The target was a bacterial HEAT repeat domain-containing protein.

Target sequence: MDEELKKRLAKDTDGLLTYEYIANHIGECDDIIGQLVDNMIKVDPNGQFTVSAARYLAAIGREKYAPQIDALIAAAIDKDRERRYIGDLLQSIWGDDYAQRAEELSASDNNFRRIYKRLFPASAI

Starting nanobody (VHH), numbered sequentially along the chain: EVQLLESGGGEVQPGGSLRLSCAASGFRISYGLISWYRQAPGKQREWVSVIIGEGKIDYAESVKGRFTISRDNAKNTLYLQMSSLRAEDTAVYYCAKGMMLGFDIFYRYWGQGTLVTVKP

In silico complex, binder last:
């Protein structure tokens, strides 16, 4: 990441500038995508744009950006204590039928289990 | 800077065809979330079609089977092939680049629009 971009992204206070940069340059920023994700996680205080970025990357290139998506999901779980945003990941990452597959997904995917348990504690075993 | 420029609008008879183009700059269209929207006189802007990333495509029910969204990555250009046109398809057509924000898609960047008129 060049010094001009670092300086610009240092002004990001909530993750929106970093998310907009990713959304506008994806496919042309793969060499720095890790640094961009790190900056998003650093500056996003509540998970709002961390969740948005994970959903966006999953929609455009799930396999290609799997490491970045995983990092964003994990960070979103840690940040979104009030459960405002992480619910959006369920359908986006695991599909429309995630509720029907919840037992299977909880057994095989730690991030799914953590999100589902937080959102539906009475149904989680 | 992200910019979008539509072209290809015009007058056509019912049952006719047109191809709209949206020239994009400032981002790679192959990795974008881009939609066609339209606005008929006196009506709200309505979604027509979307293409996302590596080719996920969807259409509004009213145009499904008649309209085809596509792109040329080498020209960084989005297309809307319209067939079997009807009077209710008369509208200004816009392309828009979006990103996911909360529960919705936010379309920050819009073209100026191109007019399609289907004669009665």
């Amino acid at each position: 990441m060049d010094e001009e971009l670092k300086k610009r992204l240092a002004k990001d206070t909530d993750g929106l500038l970093t998310y907009e940069y990713i959304a506008n340059h994806i496919g042309e920023c793969d060499d720095i995508i890790g640094q961009l994700v790190d900056n998003m996680i650093k500056v996003d205080p509540n998970g709002q744009f961390t969740v948005s970025a994970a959903r966006y990357l999953a929609a455009i290139g799930r396999e290609k950006y799997a490491p970045q998506i995983d990092a964003l999901i994990a960070a979103a779980i840690d940040k979104d204590r009030e459960r405002r945003y992480i619910g959006d990941l369920l359908q986006s990452i695991w599909g429309d039928d995630y509720a029907q597959r919840a037992e299977e997904l909880s057994a095989s995917d730690n991030n799914f289990r953590r999100i589902y348990k937080r959102l539906f504690p009475a149904s989680a075993i | 800077e992200v910019q979008l420029l539509e072209s290809g609008g015009g007058e056509v008879q019912p049952g006719g065809s047109l191809r709209l183009s949206c020239a994009a700059s400032g981002f790679r269209i192959s990795y974008g979330l881009i939609s066609w929207y339209r606005q008929a006189p006196g009506k709200q802007r309505e979604w027509v079609s979307v293409i996302i990333g590596e080719g996920k495509i969807d259409y509004a029910e009213s145009v499904k089977g008649r309209f085809t969204i596509s792109r040329d990555n080498a020209k960084n250009t989005l297309y809307l092939q319209m067939s079997s046109l009807r009077a209710e398809d008369t509208a200004v057509y816009y392309c828009a680049k979006g990103m996911m924000l909360g529960f919705d898609i936010f379309y920050r960047y819009w073209g100026q629009g191109t007019l399609v008129t289907v004669k009665p």

All structures and binding outcomes described here were computed rather than measured.

## Step 1: E54N

With E54N, the modeled complex seemed more loosely bound than the starting one. E54, in the binder's CDR2, had only grazed target I60, and the variant could not be placed reliably. The mutation removed a negative charge, but so marginal a contact did not explain the loss. The starting sequence remained the working design.

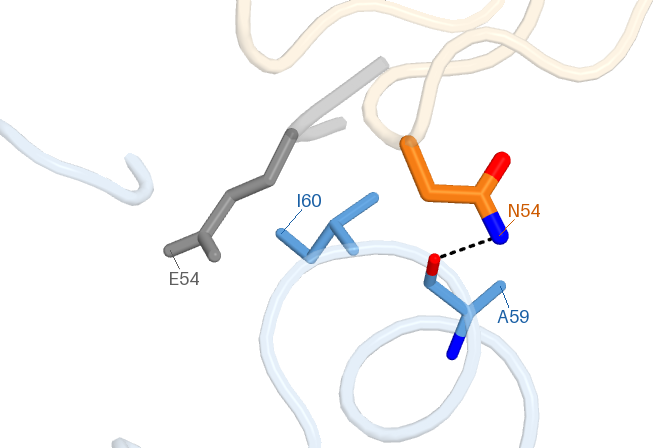
E54N beside target A59 and I60, with the old side chain in gray, the new one in orange and target residues in blue. In every panel, a dashed line is a polar contact in that particular model; the text counts only contacts that most of the models share.

## Step 2: K56I

In silico, K56I left affinity for the target about the same. The CDR2 lysine had brushed target A58 and A59, whereas isoleucine settled against A59, and binder Y31 gained contact with target I60. This extra nonpolar packing brought no clear benefit, so the mutation was not kept.

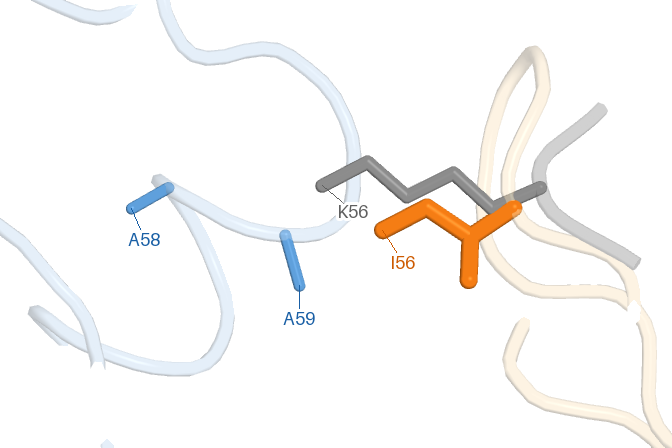
K56I beside target A58 and A59.

## Step 3: G32R+I52V

With G32R+I52V in place, the binder was predicted to fall far short of the working design. G32 in CDR1 had lightly touched target Y56, while I52 in CDR2 had rested against target A59. No dependable pose emerged for the variant. Arginine may have crowded the space near Y56, or the shorter valine may have lost its reach to A59, but neither was tested alone. Both were dropped.

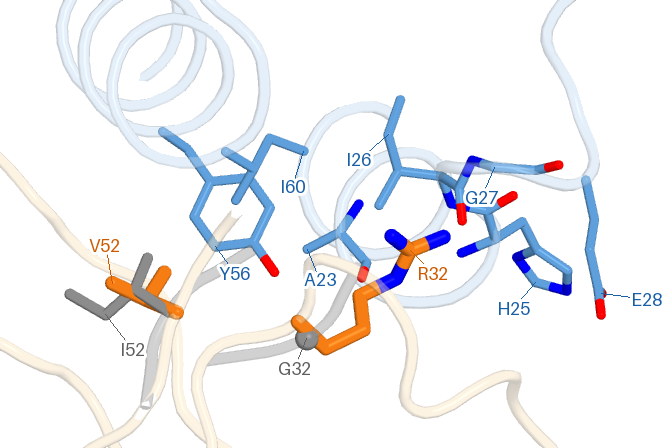
G32R+I52V laid onto the earlier design's pose, with target residues including I26, Y56 and I60.

## Step 4: R28T+M99S

Modeling suggested that R28T+M99S greatly loosened binding relative to the working design. R28 in CDR1 had lain against target E28 and formed a salt bridge with it. M99 in CDR3 had nestled among target Y19, E20, A23 and Y56, all on helices. The variant's position was uncertain, but short polar side chains would presumably surrender both the charge pairing and much of the packing. The pair was set aside.

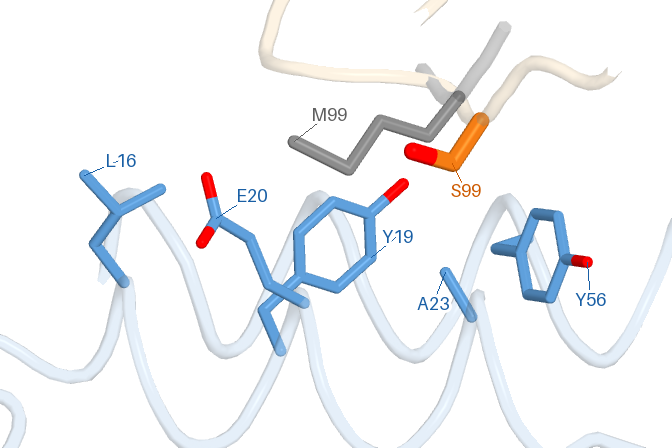
M99S, one mutation of the pair, among target L16, Y19, E20, A23 and Y56.

## Step 5: M100P

For the binder carrying M100P, predicted association with the target was disfavored relative to the working design. This CDR3 position kept its backbone hydrogen bond to target Y19, but its packing moved from target R55 to Y56. Binder Y31 also lost its hydrogen bond to target K64, and binder L33 lost contact with Y56. Proline's rigid ring may have shifted the loop while giving up methionine's reach along R55. M100 was retained.

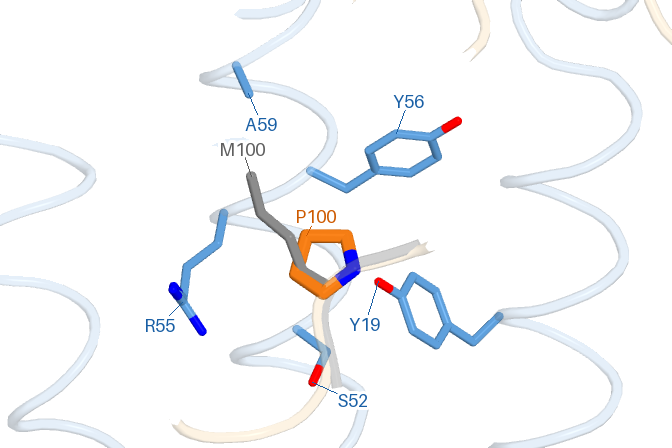
M100P near target Y19, S52, R55, Y56 and A59.

## Step 6: F103Y

The computed outcome of F103Y was no real change in binding. Either aromatic ring at this CDR3 position lay against target D88, and the added hydroxyl gained no hydrogen bond to the target. The contact between binder L33 and target Y56 disappeared without an evident net cost. The working design stayed as it was.

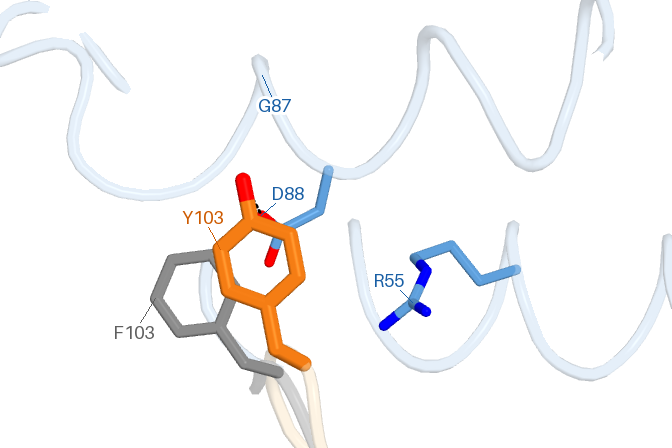
F103Y beside target R55, G87 and D88.

## Step 7: G102Y

With G102Y, the modeled complex seemed about as tightly bound as before. G102 in CDR3 had hydrogen bonded through its backbone to target R55. Tyrosine preserved that bond, added a backbone bond to target S52, and both touched and hydrogen bonded to target Q48. Meanwhile, binder Y31 lost its bond to target K64 and binder L33 parted from target Y56. Gains and losses may have canceled, and the mutation was not carried forward.

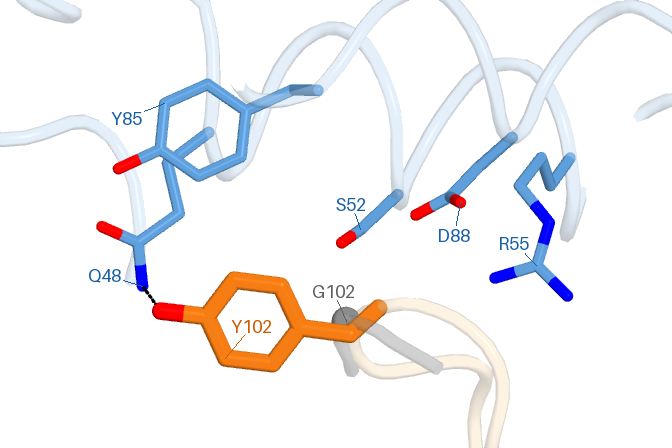
G102Y among target Q48, S52, R55, Y85 and D88.

## Step 8: R28T+M100P

In silico, R28T+M100P lowered affinity for the target. The mutations put at risk the salt bridge from binder R28 to target E28 and the packing of binder M100 along target R55, though the new pose was too uncertain to show what survived. M100P alone had already been unfavorable, so the cost of R28T remained unclear. Neither was kept.

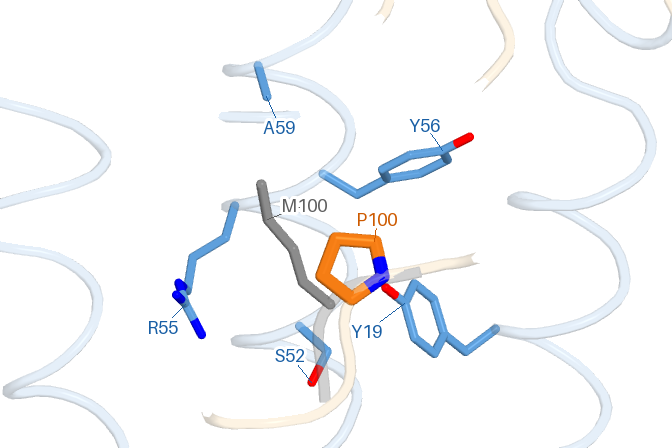
M100P, one mutation of the pair, near target Y19, R55 and Y56.

## Step 9: M99S

With M99S in place, the binder was predicted to underperform the working design by a wide margin. Methionine had fitted among target Y19, E20, A23 and Y56, and the serine variant found no convincing position. A long, flexible, nonpolar side chain suits a surface of aromatic rings and alanine, which serine probably left uncovered. This mutation alone was enough to produce a loss like that in step 4, and M99 stayed.

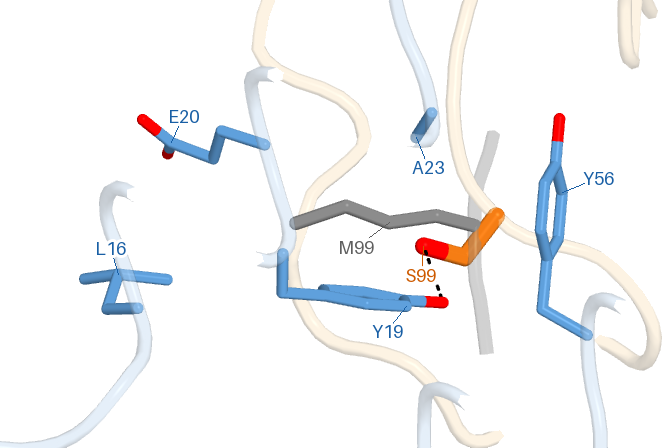
M99S among target L16, Y19, E20, A23 and Y56.

## Step 10: L33V

Modeling suggested that L33V loosened binding compared with the working design. L33 in CDR1 had leaned on target Y56, and the variant's contacts could not be established. Valine, shorter and branched closer to the backbone, may have fitted less well. However, the Y56 contact had vanished in steps 6 and 7 without a net penalty, so losing it was at best a partial explanation. L33 was retained.

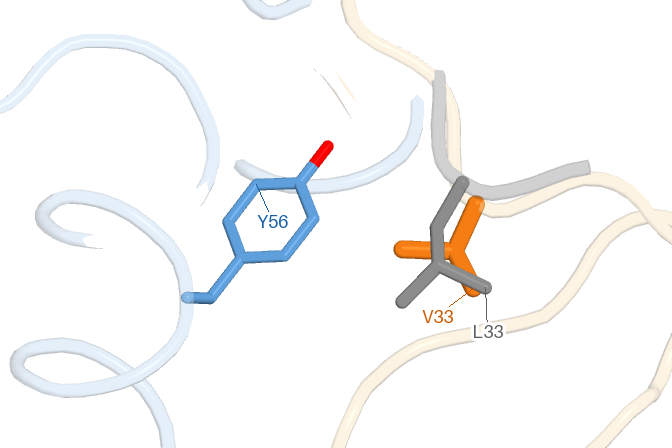
L33V beside target Y56.

## Step 11: Y31L

For the binder carrying Y31L, predicted association with the target was favored over the working design. The CDR1 tyrosine had covered target I26 and G27 and hydrogen bonded to target K64, while leucine packed against I26 and K64. Nearby, binder F27 gained contact with target H25 and I26, and binder R28 formed a backbone-to-backbone hydrogen bond with I26. Binder K97 lost its hydrogen bond to target N24. The smaller side chain plausibly let CDR1 settle closer to the target loop. Y31L entered the working design.

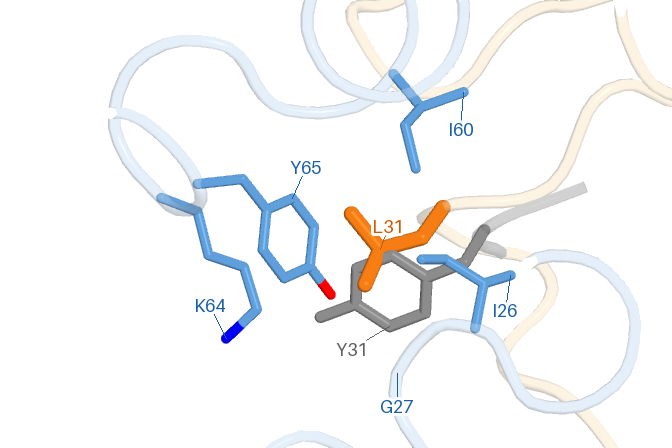
Y31L among target I26, G27, I60, K64 and Y65.

## Step 12: G102S+R108A

The computed outcome of G102S+R108A was a loss of binding. In the working design, the backbone of binder G102 now hydrogen bonded to target S52 and R55, and serine kept only the bond to R55. Further along CDR3, R108 had formed a salt bridge with target E20, whereas alanine made no lasting contact. Either loss could have contributed, and both mutations were discarded.

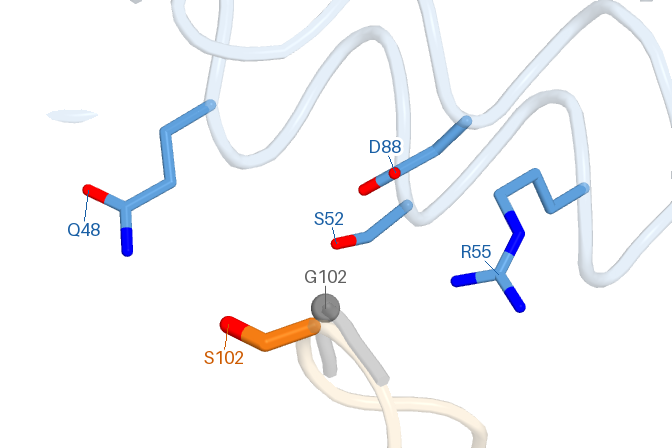
G102S, one mutation of the pair, near target Q48, S52, R55 and D88.

## Step 13: L101P

With L101P, the modeled complex seemed far more loosely bound. L101 in CDR3 had sat against the rings of target Y19 and F49, and the variant had no well-defined binding mode. Proline probably sacrificed that hydrophobic contact. It may also have distorted the neighboring backbone, through which binder M100 and G102 hydrogen bonded to the target. L101 stayed.

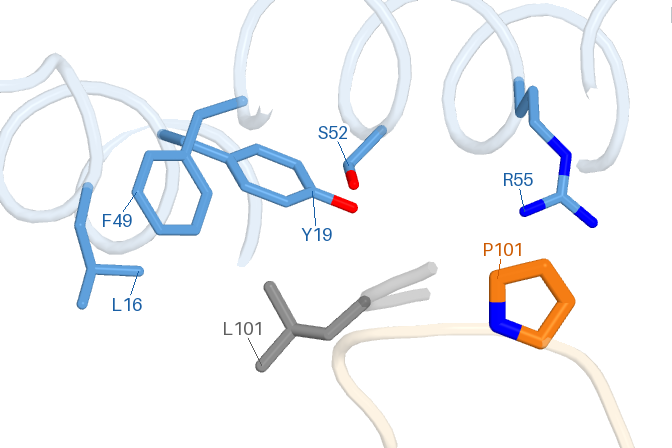
L101P laid onto the earlier design's pose, near target L16, Y19, F49, S52 and R55.

## Step 14: F103L

In silico, F103L raised affinity for the target. Leucine lay against target D88 just as phenylalanine had, so the contacts did not explain the gain. Together with the neutral F103Y result, this suggested that the position needed no aromatic ring and might accommodate a smaller side chain more easily. F103L joined Y31L in the working design.

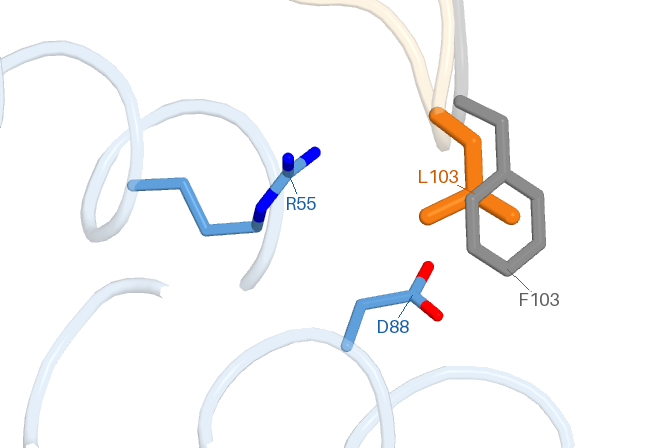
F103L beside target R55 and D88.

## Step 15: K97L+R108N

With K97L+R108N in place, the binder was predicted to outperform the working design. K97 in CDR3 had hydrogen bonded to the backbone of target A23 and pressed against target N24, while leucine only skimmed them. Binder position 108 exchanged its salt bridge to target E20 for packing and a hydrogen bond with N24. Binder L31 also lost a contact with target Y65.

The neutral amide of target N24 may have paired better with asparagine than with a lysine, whose charge is costly to shield from water. Neither mutation was isolated, so the credit belonged to the pair, and both were carried forward.

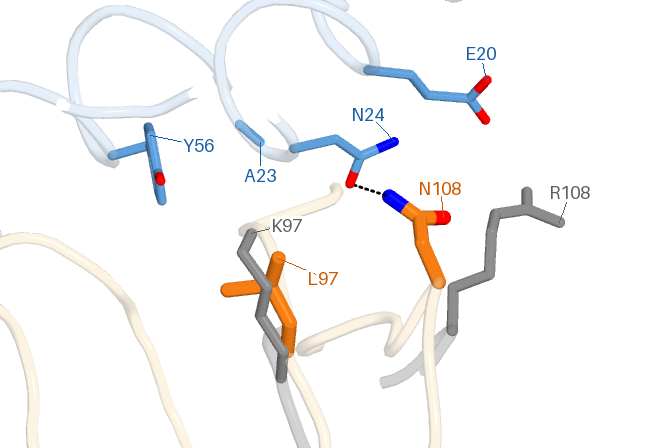
K97L+R108N near target E20, A23, N24 and Y56.

## Step 16: M99F+M100F

Modeling suggested that M99F+M100F sharply loosened binding relative to the working design. Binder M99 had contacted target Y19, E20 and A23, while binder M100 had lain along target R55 and Y56 with its backbone bonded to Y19. The variant could not be positioned with any certainty. Rigid rings may have failed to fit where flexible methionines could, suggesting that hydrophobicity alone was insufficient at one or both sites. The methionines were retained.

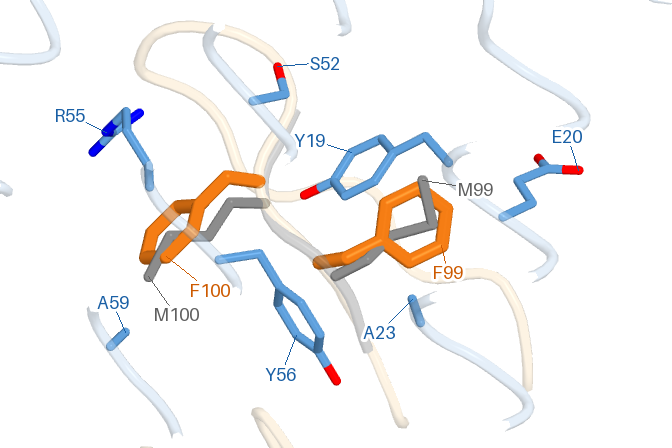
M99F+M100F among target residues including Y19, E20, A23, R55 and Y56.

## Step 17: G102W

For the binder carrying G102W, predicted association was strongly disfavored relative to the working design. The glycine backbone had bonded to target S52 and R55, and the variant yielded no trustworthy pose. Tyrosine had been tolerated here in step 7, so the position did not simply exclude large residues. Tryptophan's broader ring system may have exceeded the available room, or the mutations adopted since then may have made the loop less accommodating. G102 stayed.

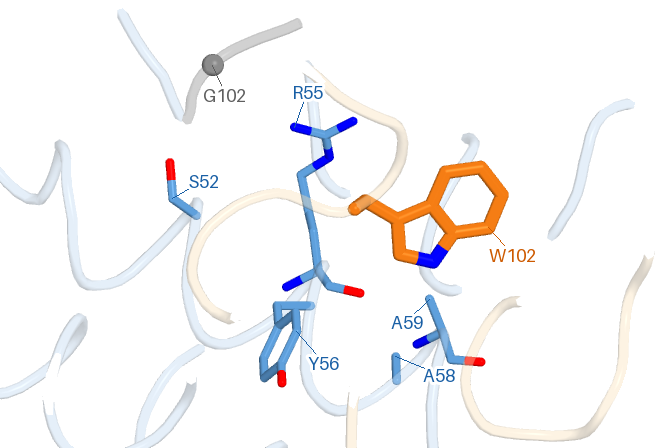
G102W laid onto the earlier design's pose, near target S52, R55, Y56, A58 and A59.

## Final design and target preferences

The best design carried Y31L+K97L+F103L+R108N. Its predicted binding was far better than that of the start, and its interface was modeled with confidence.

Final sequence: EVQLLESGGGEVQPGGSLRLSCAASGFRISLGLISWYRQAPGKQREWVSVIIGEGKIDYAESVKGRFTISRDNAKNTLYLQMSSLRAEDTAVYYCALGMMLGLDIFYNYWGQGTLVTVKP

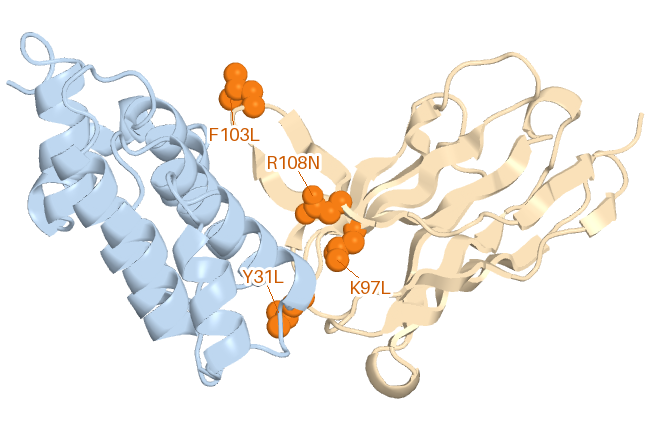
The whole final complex, with the target in pale blue, the binder in pale orange and the side chains that differ from the start as orange spheres.

The predictions favored a binder whose CDR3 laid aliphatic side chains across the target's helices: flexible M99 against target Y19, E20 and A23, M100 along target R55 and Y56, and L101 on target Y19 and F49. Backbone hydrogen bonds accompanied this packing, from binder M100 to target Y19 and from binder G102 to target S52 and R55. Leucine was preferred at binder position 103, although its contact with target D88 was not evident in the final model. Binder L97 and N108 were favored together, with N108 hydrogen bonding to target N24 and binder V2 and Y109 packing on the same residue. In that combination, the salt bridge to target E20 was dispensable.

In CDR1, the predictions favored leucine at position 31 against target I26 and K64, with binder F27 and R28 following the target from H25 to E28. Binder L33 on target Y56 was preferred to valine. The salt bridge from binder R28 to target E28 and the packing of binder I52 on target A59 persisted, though neither was tested separately.

The predictions argued most strongly against serine at binder position 99, proline at 101 and tryptophan at 102, along with the pairs G32R+I52V and M99F+M100F. They also disfavored M100P, L33V, E54N and G102S+R108A. Overall, they favored nonpolar side chains of suitable size and flexibility, and gave no consistent reward for extra bulk or extra contacts.